# Substitutions in a minibinder against an NmrA family protein

The target is an NmrA family NAD(P)-binding protein from Actinomycetes.

Target sequence: MFTKYGVPTTFLRTTFYFDAFINGMPPARGEDGRLTISMPMADRLLSGIASEDIGRTAFAILKRGTEFIGETVSIAGDHLTGKEYAAGLSDVLGEEVVYQPPTWEDYRAFPFPLAIEFSNMFQFYAEDADRFTGDRDLAKVRALNPSLQSFATWLEAHKDELKSAQN

Starting minibinder: MEDYDGFEIKFSPERPEVEFNPPFRDVLKNFAKFLREEADDDDDVDDDLKEAIEALVKALSSA

The predicted pose of the binder on its target:
Amino acid sequence: MFTKYGVPTTFLRTTFYFDAFINGMPPARGEDGRLTISMPMADRLLSGIASEDIGRTAFAILKRGTEFIGETVSIAGDHLTGKEYAAGLSDVLGEEVVYQPPTWEDYRAFPFPLAIEFSNMFQFYAEDADRFTGDRDLAKVRALNPSLQSFATWLEAHKDELKSAQN
Amino acid sequence: MEDYDGFEIKFSPERPEVEFNPPFRDVLKNFAKFLREEADDDDDVDDDLKEAIEALVKALSSA
């Protein structure tokens, strides 16, 4: 049995983490007073996953023994536009959250330490969105991890944390 | 060429090797935490598999 690196190996590829809305990139008040998320994704789908589901899916792979040796498993819990992410946040927070994507250039200019790196990451996600989401078939991931959370499910489970992050 | 095709976790079910790329510490800790919790909660996990998972969690915690 051949492996890519001479050791029996599985490669698990994740995506954007829903948890970013609690830590690092919570909705923030814009100039008009509305809660705003600003991932620079234009109108493209952004795959996301709960960090909880990464370990759960890895466990499911390991429990299968040798089945995934030499395989790349690409996972996500949901594929949503920025507007759809904002709509889910609006629902659980009880107030309007809007999606206002900057350009990648404008995002790189934001005054925080990883702005360039995150802009490059989001540019890759946006430019390659069709392949990225196509590689991450939600039904296949859910068959492997039956507890896989959609964004809506994750939001309900974490709404108290999300509300606290706003304060 | 740099590839942002998500975060990649390299692991072996037979030998506990972990490579996390790019290495965000909070993601690594959550991965280890929930991997351990799933192994502890599953009644079908035999001792050999549990031991392999604990070795993997230890490797993740030291990365």

All structures and binding outcomes here are computational estimates, and none has been measured.

## F7S and L35E

The starting sequence serves as the working design, and making F7S and L35E in it has a negative predicted effect. Binder F7, in the first strand, makes a backbone hydrogen bond with target T14 and rests against target Y17 and M121. Binder L35, in the first helix, touches target F59.

The variant cannot be placed reliably on the target, so its contacts are unknown. Both substitutions replace hydrophobic surface with polar groups, and either could be responsible.

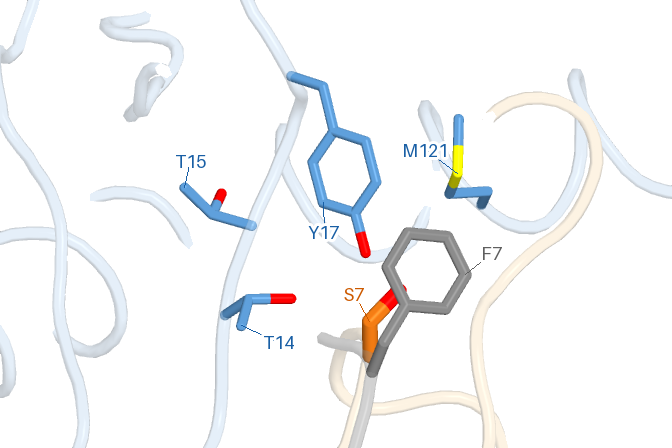
F7S near target T14, Y17 and M121, with the old side chain gray, the new one orange and target residues blue. In every panel, a dashed line is a polar contact in that particular model; the text counts only contacts that most of the models share.

## F11L and E14D

Pairing F11L with E14D leaves predicted binding about the same, and neither is kept. Binder F11, in the first strand, pairs its backbone with target T10 and sets its ring among target L12, A58, I61 and L62. Binder E14 touches target P8 from the following loop.

The variant's position is uncertain, but leucine remains hydrophobic and aspartate remains acidic, which may explain the tolerance.

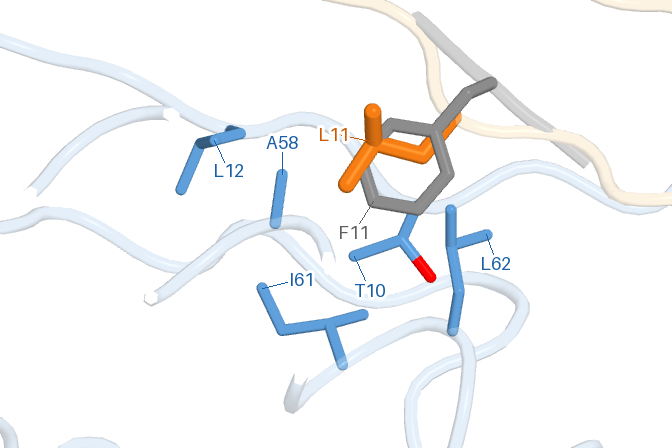
F11L among target T10, L12, A58, I61 and L62.

## E14D and F31R

Combining E14D with F31R gives a predicted loss. Binder F31 projects from the first helix onto target I54, G55 and A58, a nonpolar patch with little to offer a charged arginine. No dependable model of the new contacts emerges. Since E14D is tolerated in the previous variant, F31R is the likelier cause, although it is not tested alone.

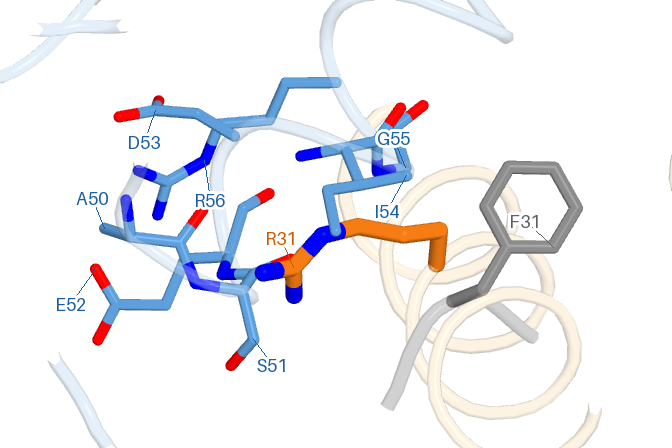
F31R near target I54, G55 and R56, with the variant laid onto the earlier design's pose.

## E38Y and D42M

The predicted effect of E38Y with D42M is negative. Binder E38, in the first helix, forms a salt bridge with target R56, while binder D42, in the next loop, forms one with target K63. Both also lean on target F59.

Tyrosine and methionine could in principle cover that ring, but neither complements a positive charge. Lost charge pairing is a plausible explanation, though the variant's arrangement is unresolved.

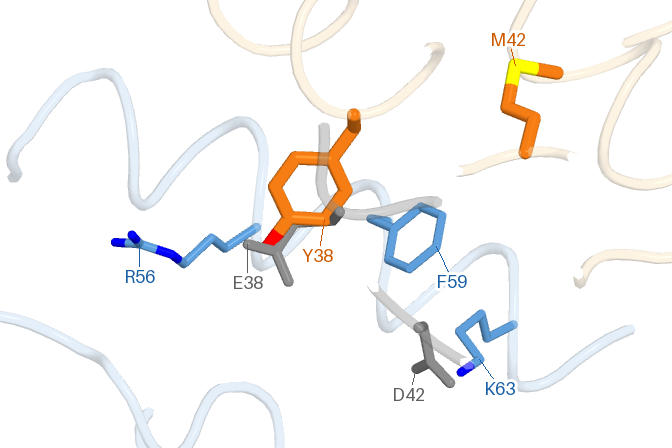
E38Y and D42M beside target R56, F59 and K63.

## D5E

On its own, D5E makes no appreciable predicted difference, so the working design stays. Binder D5 lies in the N-terminal loop against target F124. Glutamate adds one methylene while preserving the charge, a change that a loop can probably absorb. Where the longer side chain settles is unclear.

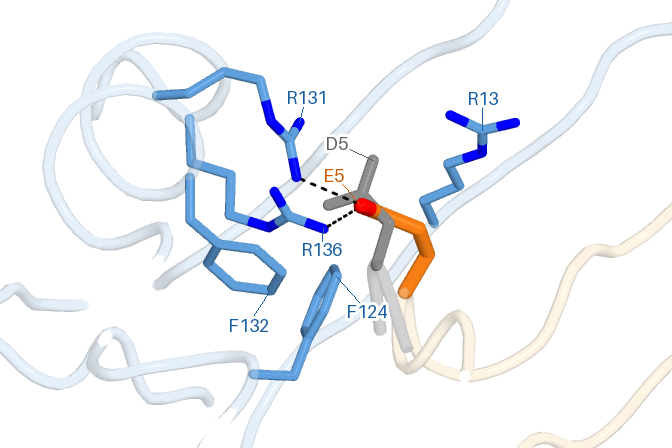
D5E with target R13, F124, R131, F132 and R136.

## F31Y

The single substitution F31Y produces a predicted loss. It adds only a hydroxyl to the binder ring that covers target I54, G55 and A58. There is no trustworthy structure for the variant, but a reasonable inference is that this patch lacks room for a longer side chain with a polar tip. The arginine result fits the same reading.

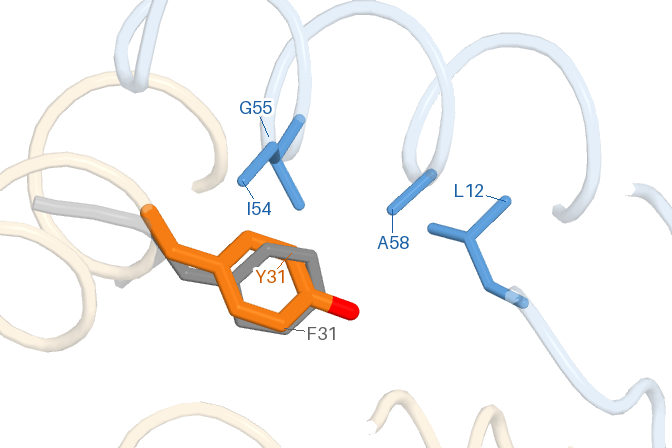
F31Y against target L12, I54, G55 and A58.

## F7M, P13L, L35F and L49R

Together, F7M, P13L, L35F and L49R have a negative predicted effect. In the working design, F7 meets target Y17 and M121, loop residue P13 meets target L62, and L35 meets target F59. Binder L49, in the second helix, lies against target L62 and K63.

Arginine could bring a repelling charge near target K63, and removing proline could loosen the loop. With simultaneous changes and no reliable placement, the cause remains open.

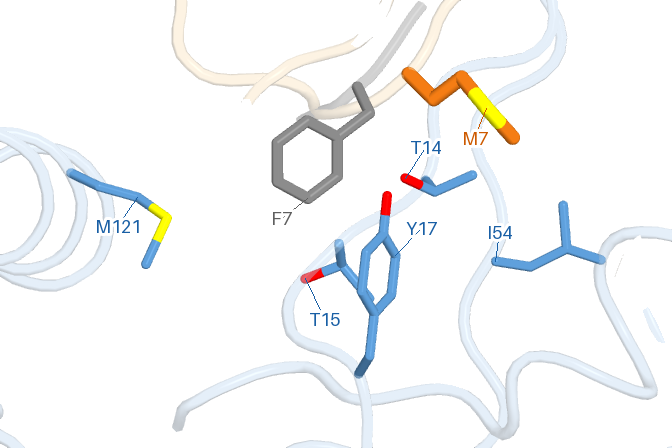
F7M near target T14, Y17, I54 and M121.

## E38D and V45I

E38D with V45I is neutral in the prediction and is not carried forward. Binder D38 still touches target R56 and F59, but the shorter side chain gives up the salt bridge. In the loop between the helices, binder I45 touches target F59 as valine does. The bridge from binder D44 to target K63 also disappears.

These particular salt bridges therefore seem dispensable, at least while the packing and negative charge remain.

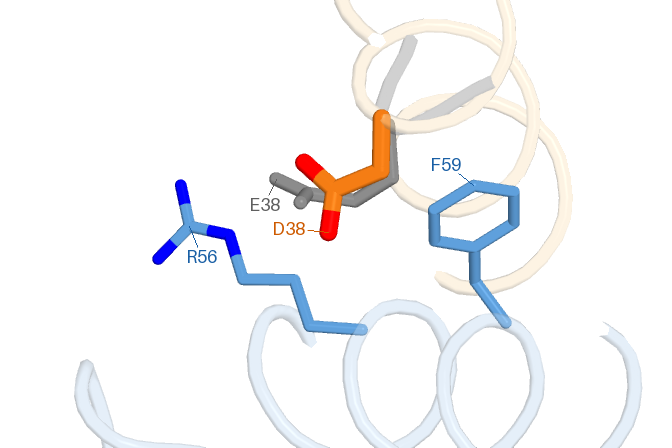
E38D beside target R56 and F59.

## D3V, K10Y, E14Q and V45D

A predicted loss follows from D3V, K10Y, E14Q and V45D. Binder D3, near the N-terminus, has no consistent partner. Binder strand residue K10 lies against target F11, while binder E14 and V45 touch target P8 and F59, respectively.

Placing aspartate against the F59 ring looks chemically costly, because a charge must shed water to pack there. The variant cannot be positioned with confidence, however, and any of the substitutions may contribute.

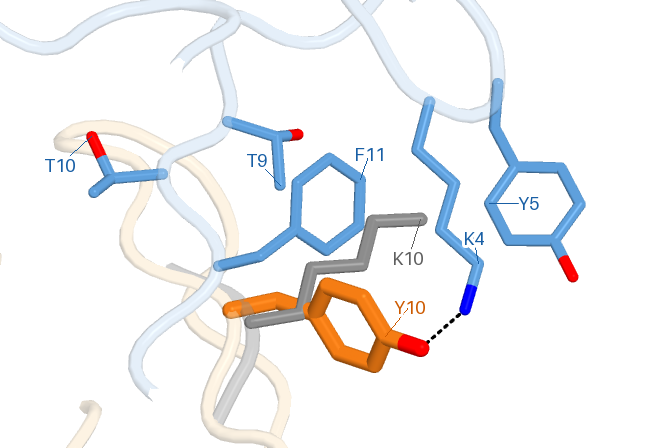
K10Y near target K4, Y5, T9, T10 and F11.

## E38R

For E38R alone, the predicted effect is negative. The binder glutamate that pairs with target R56 and touches target F59 becomes long and positively charged. The new contacts are undetermined, but repulsion from target R56 is a natural inference. Among the variants at this position, only the one that keeps an acid avoids a loss.

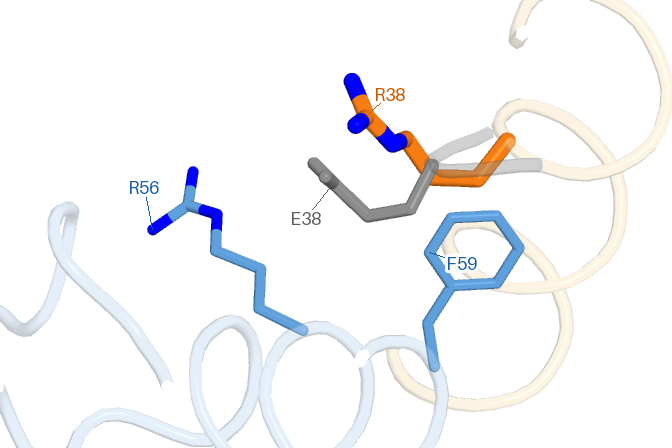
E38R beside target R56 and F59.

## F11L and F24D

F11L with F24D brings a predicted gain, and this variant becomes the working design. Binder L11 preserves the backbone bond to target T10 and the packing against target L12, A58 and I61, though it no longer reaches L62. In the loop before the first helix, binder position 24 gives up target F118 and finds no regular partner.

Elsewhere, binder D5 gains contact with target R13 and binder L35 with target G55, while binder E14 leaves target P8. The earlier neutral variant containing F11L hints that F24D matters, but the local contacts do not explain the gain.

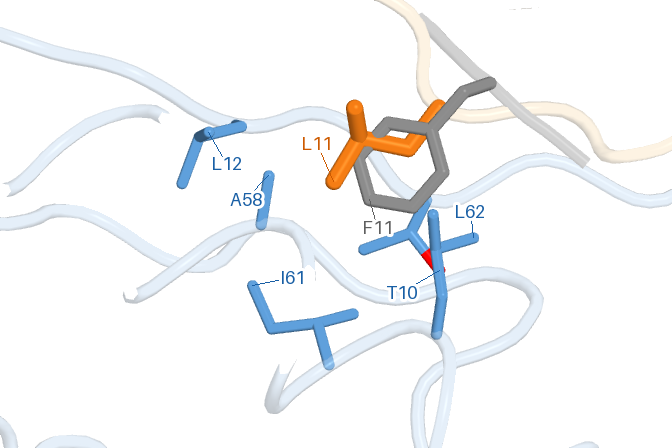
F11L with target T10, L12, A58, I61 and L62.

## D5E and I53V

Adding D5E and I53V yields a large predicted gain, and both enter the working design. Before the change, binder D5 forms salt bridges with target R13, R131 and R136. E5 keeps the bridges to R13 and R131, loses contact with target F124, and lies near the like charges of target D128 and D135. In the second helix, binder V53 touches target F59 as isoleucine does, and binder L49 now joins it there.

D5E is neutral in the starting design, so the smaller valine may be helping the helix settle around target F59. The background has changed, though, and neither substitution can take sole credit.

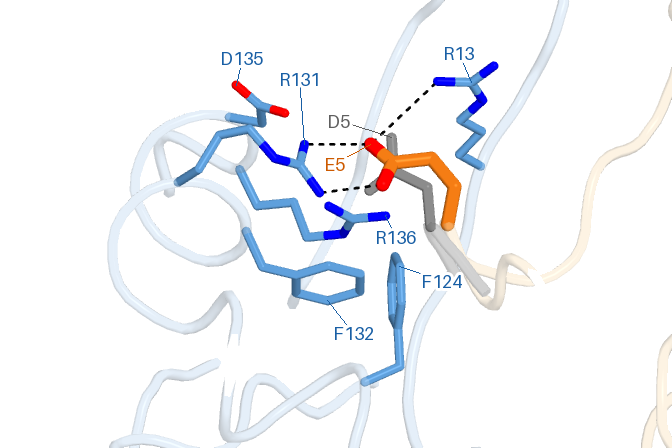
D5E among target R13, F124, R131, D135 and R136.

## F7A, N21K, P23E and F31A

The predicted effect of F7A, N21K, P23E and F31A is positive, and all are carried forward. Binder A7 loses the ring's packing against target Y17 but retains backbone pairing with target T14. Binder A31 keeps only target I54 from its former patch.

The binder loop positions, previously without steady partners, now engage: K21 forms a salt bridge with target E117, and E23 touches target F118 despite sitting near the like charge of E117. Binder D24 also gains a hydrogen bond to target Y17, and binder V27 reaches target D19, while binder P22 leaves target F118.

Neither phenylalanine is essential in this combination. Smaller side chains may let neighboring segments approach the target, or the new loop contacts may outweigh the lost packing.

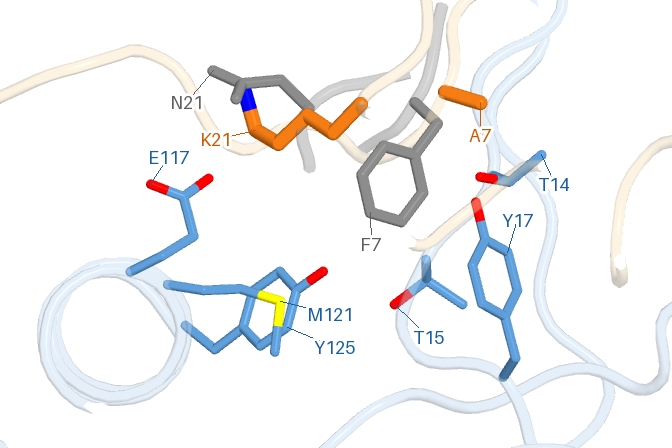
F7A and N21K with target T14, Y17, E117, M121 and Y125.

## E8Q and L11H

E8Q with L11H causes a large predicted loss, leaving the working design unchanged. Binder E8, in the first strand, normally lies against target F11 and forms a salt bridge with target R13, while binder L11 occupies the hydrophobic site by target L12 and I61. In the variant the binder shifts, and neither Q8 nor H11 holds a stable contact. Even the backbone bond to target T10 is gone.

Glutamine removes a complementary charge, and histidine brings polar atoms to a site that accepts phenylalanine or leucine. Either change could unseat the strand.

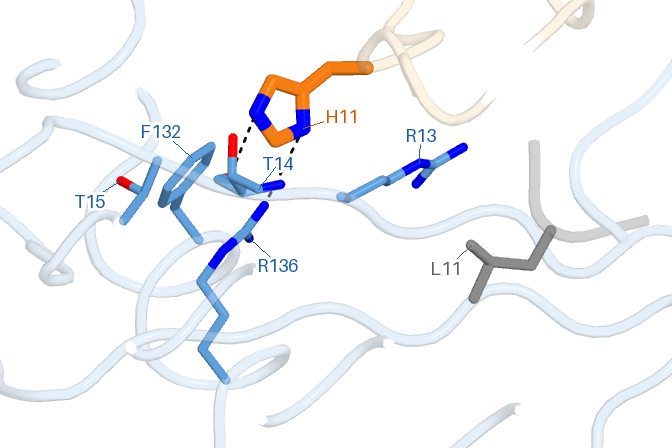
L11H with target R13, T14, T15, F132 and R136, with the old binder laid onto the new pose.

## D3L, Y4F, E5L and E8D

Predicted binding is essentially unchanged by D3L, Y4F, E5L and E8D, and they are not retained. In the binder's N-terminal loop, L3 now rests on target F124, and F4 moves to target Y125, lacking the hydrogen bond that tyrosine makes to target E117. Binder L5 trades salt bridges with target R131 and R136 for packing against target F16, M121, F122 and Y125. Binder D8 keeps the bridge to target R13.

The loop appears to exchange polar contacts for hydrophobic ones of similar worth.

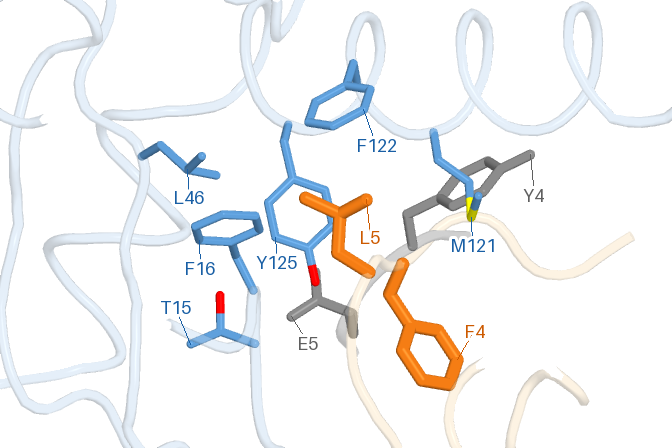
E5L and Y4F near target F16, M121, F122 and Y125, with the old binder laid onto the new pose.

## D24F and A31S

D24F with A31S gives neither a predicted gain nor a loss, so the working design stands. Binder F24 gives up aspartate's hydrogen bond to target Y17 and spreads across target Y17, F118 and M121. Binder S31 stays against target I54 and adds a hydrogen bond to the backbone of target S51. Meanwhile, binder Y4 loses its hold on target E117.

These changes may cancel. The tolerance of serine suggests that the trouble with tyrosine and arginine at position 31 involves size and not polarity alone.

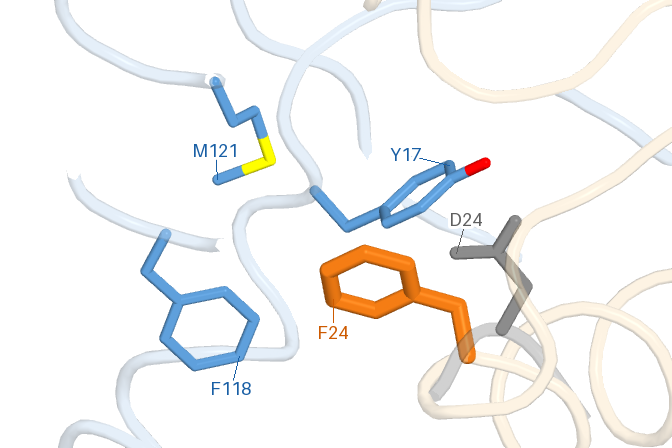
D24F against target Y17, F118 and M121.

## L28I

L28I gives a predicted gain and is kept. Binder L28, in the first helix, has no persistent target contact, and isoleucine only grazes target Y17. Binder A7 gains a backbone hydrogen bond to target Y17. Binder E2 moves away from the like charge of target E117, and binder Y4 loses its contact there too.

The same changes elsewhere appear in the preceding neutral variant, so they do not explain the gain. Isoleucine's branching close to the backbone may adjust the binder's own packing.

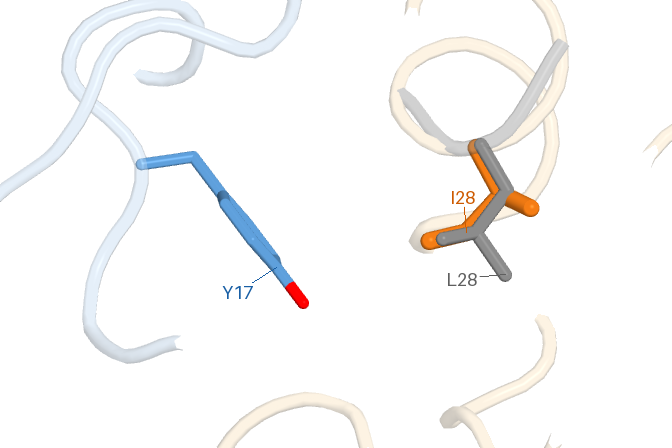
L28I beside target Y17.

## What this target wants from a binder

The best design overall carries D5E, F7A, F11L, N21K, P23E, F24D, L28I, F31A and I53V. It shows a large predicted gain over the start, with a confidently modelled interface.

Final sequence: MEDYEGAEIKLSPERPEVEFKPEDRDVIKNAAKFLREEADDDDDVDDDLKEAVEALVKALSSA

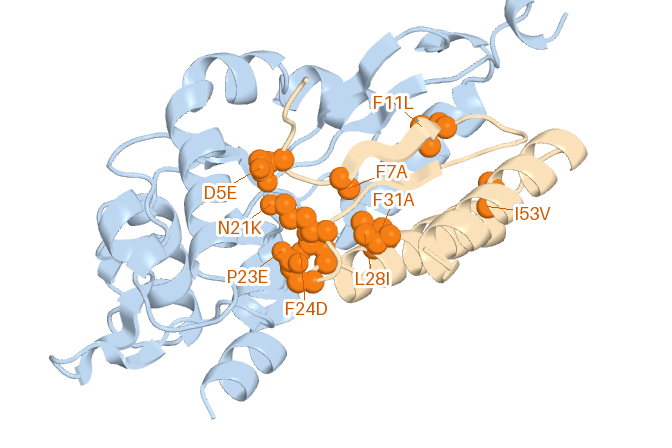
The whole final complex, with the target pale blue, the binder pale orange and side chains that differ from the start as orange spheres.

The predictions favor a binder strand whose positions 7, 9 and 11 pair through the backbone with target T14, L12 and T10. Alanine can suffice at 7, an acid at 8 complements target R13, and position 11 suits a hydrophobic residue such as leucine. Removing that acid while making 11 polar is strongly disfavored.

Around target F59, the favored binder has aliphatic side chains at 35, 39, 45, 49 and 53, bordered by acids at 38 and 42 facing target R56 and K63. Arginine at 38 is best avoided, and variants that include a new charge at 35, 45 or 49 all show predicted losses. Binder position 31, against target I54, accepts alanine or serine, while variants with tyrosine or arginine fare poorly. Isoleucine is preferred to leucine at binder position 28.

The binder loops at positions 3 to 5 and at 24 allow more varied chemistry. The predictions favor preserving the strand pairing and the packing around target F59 over adding hydrophobic contacts in these loops.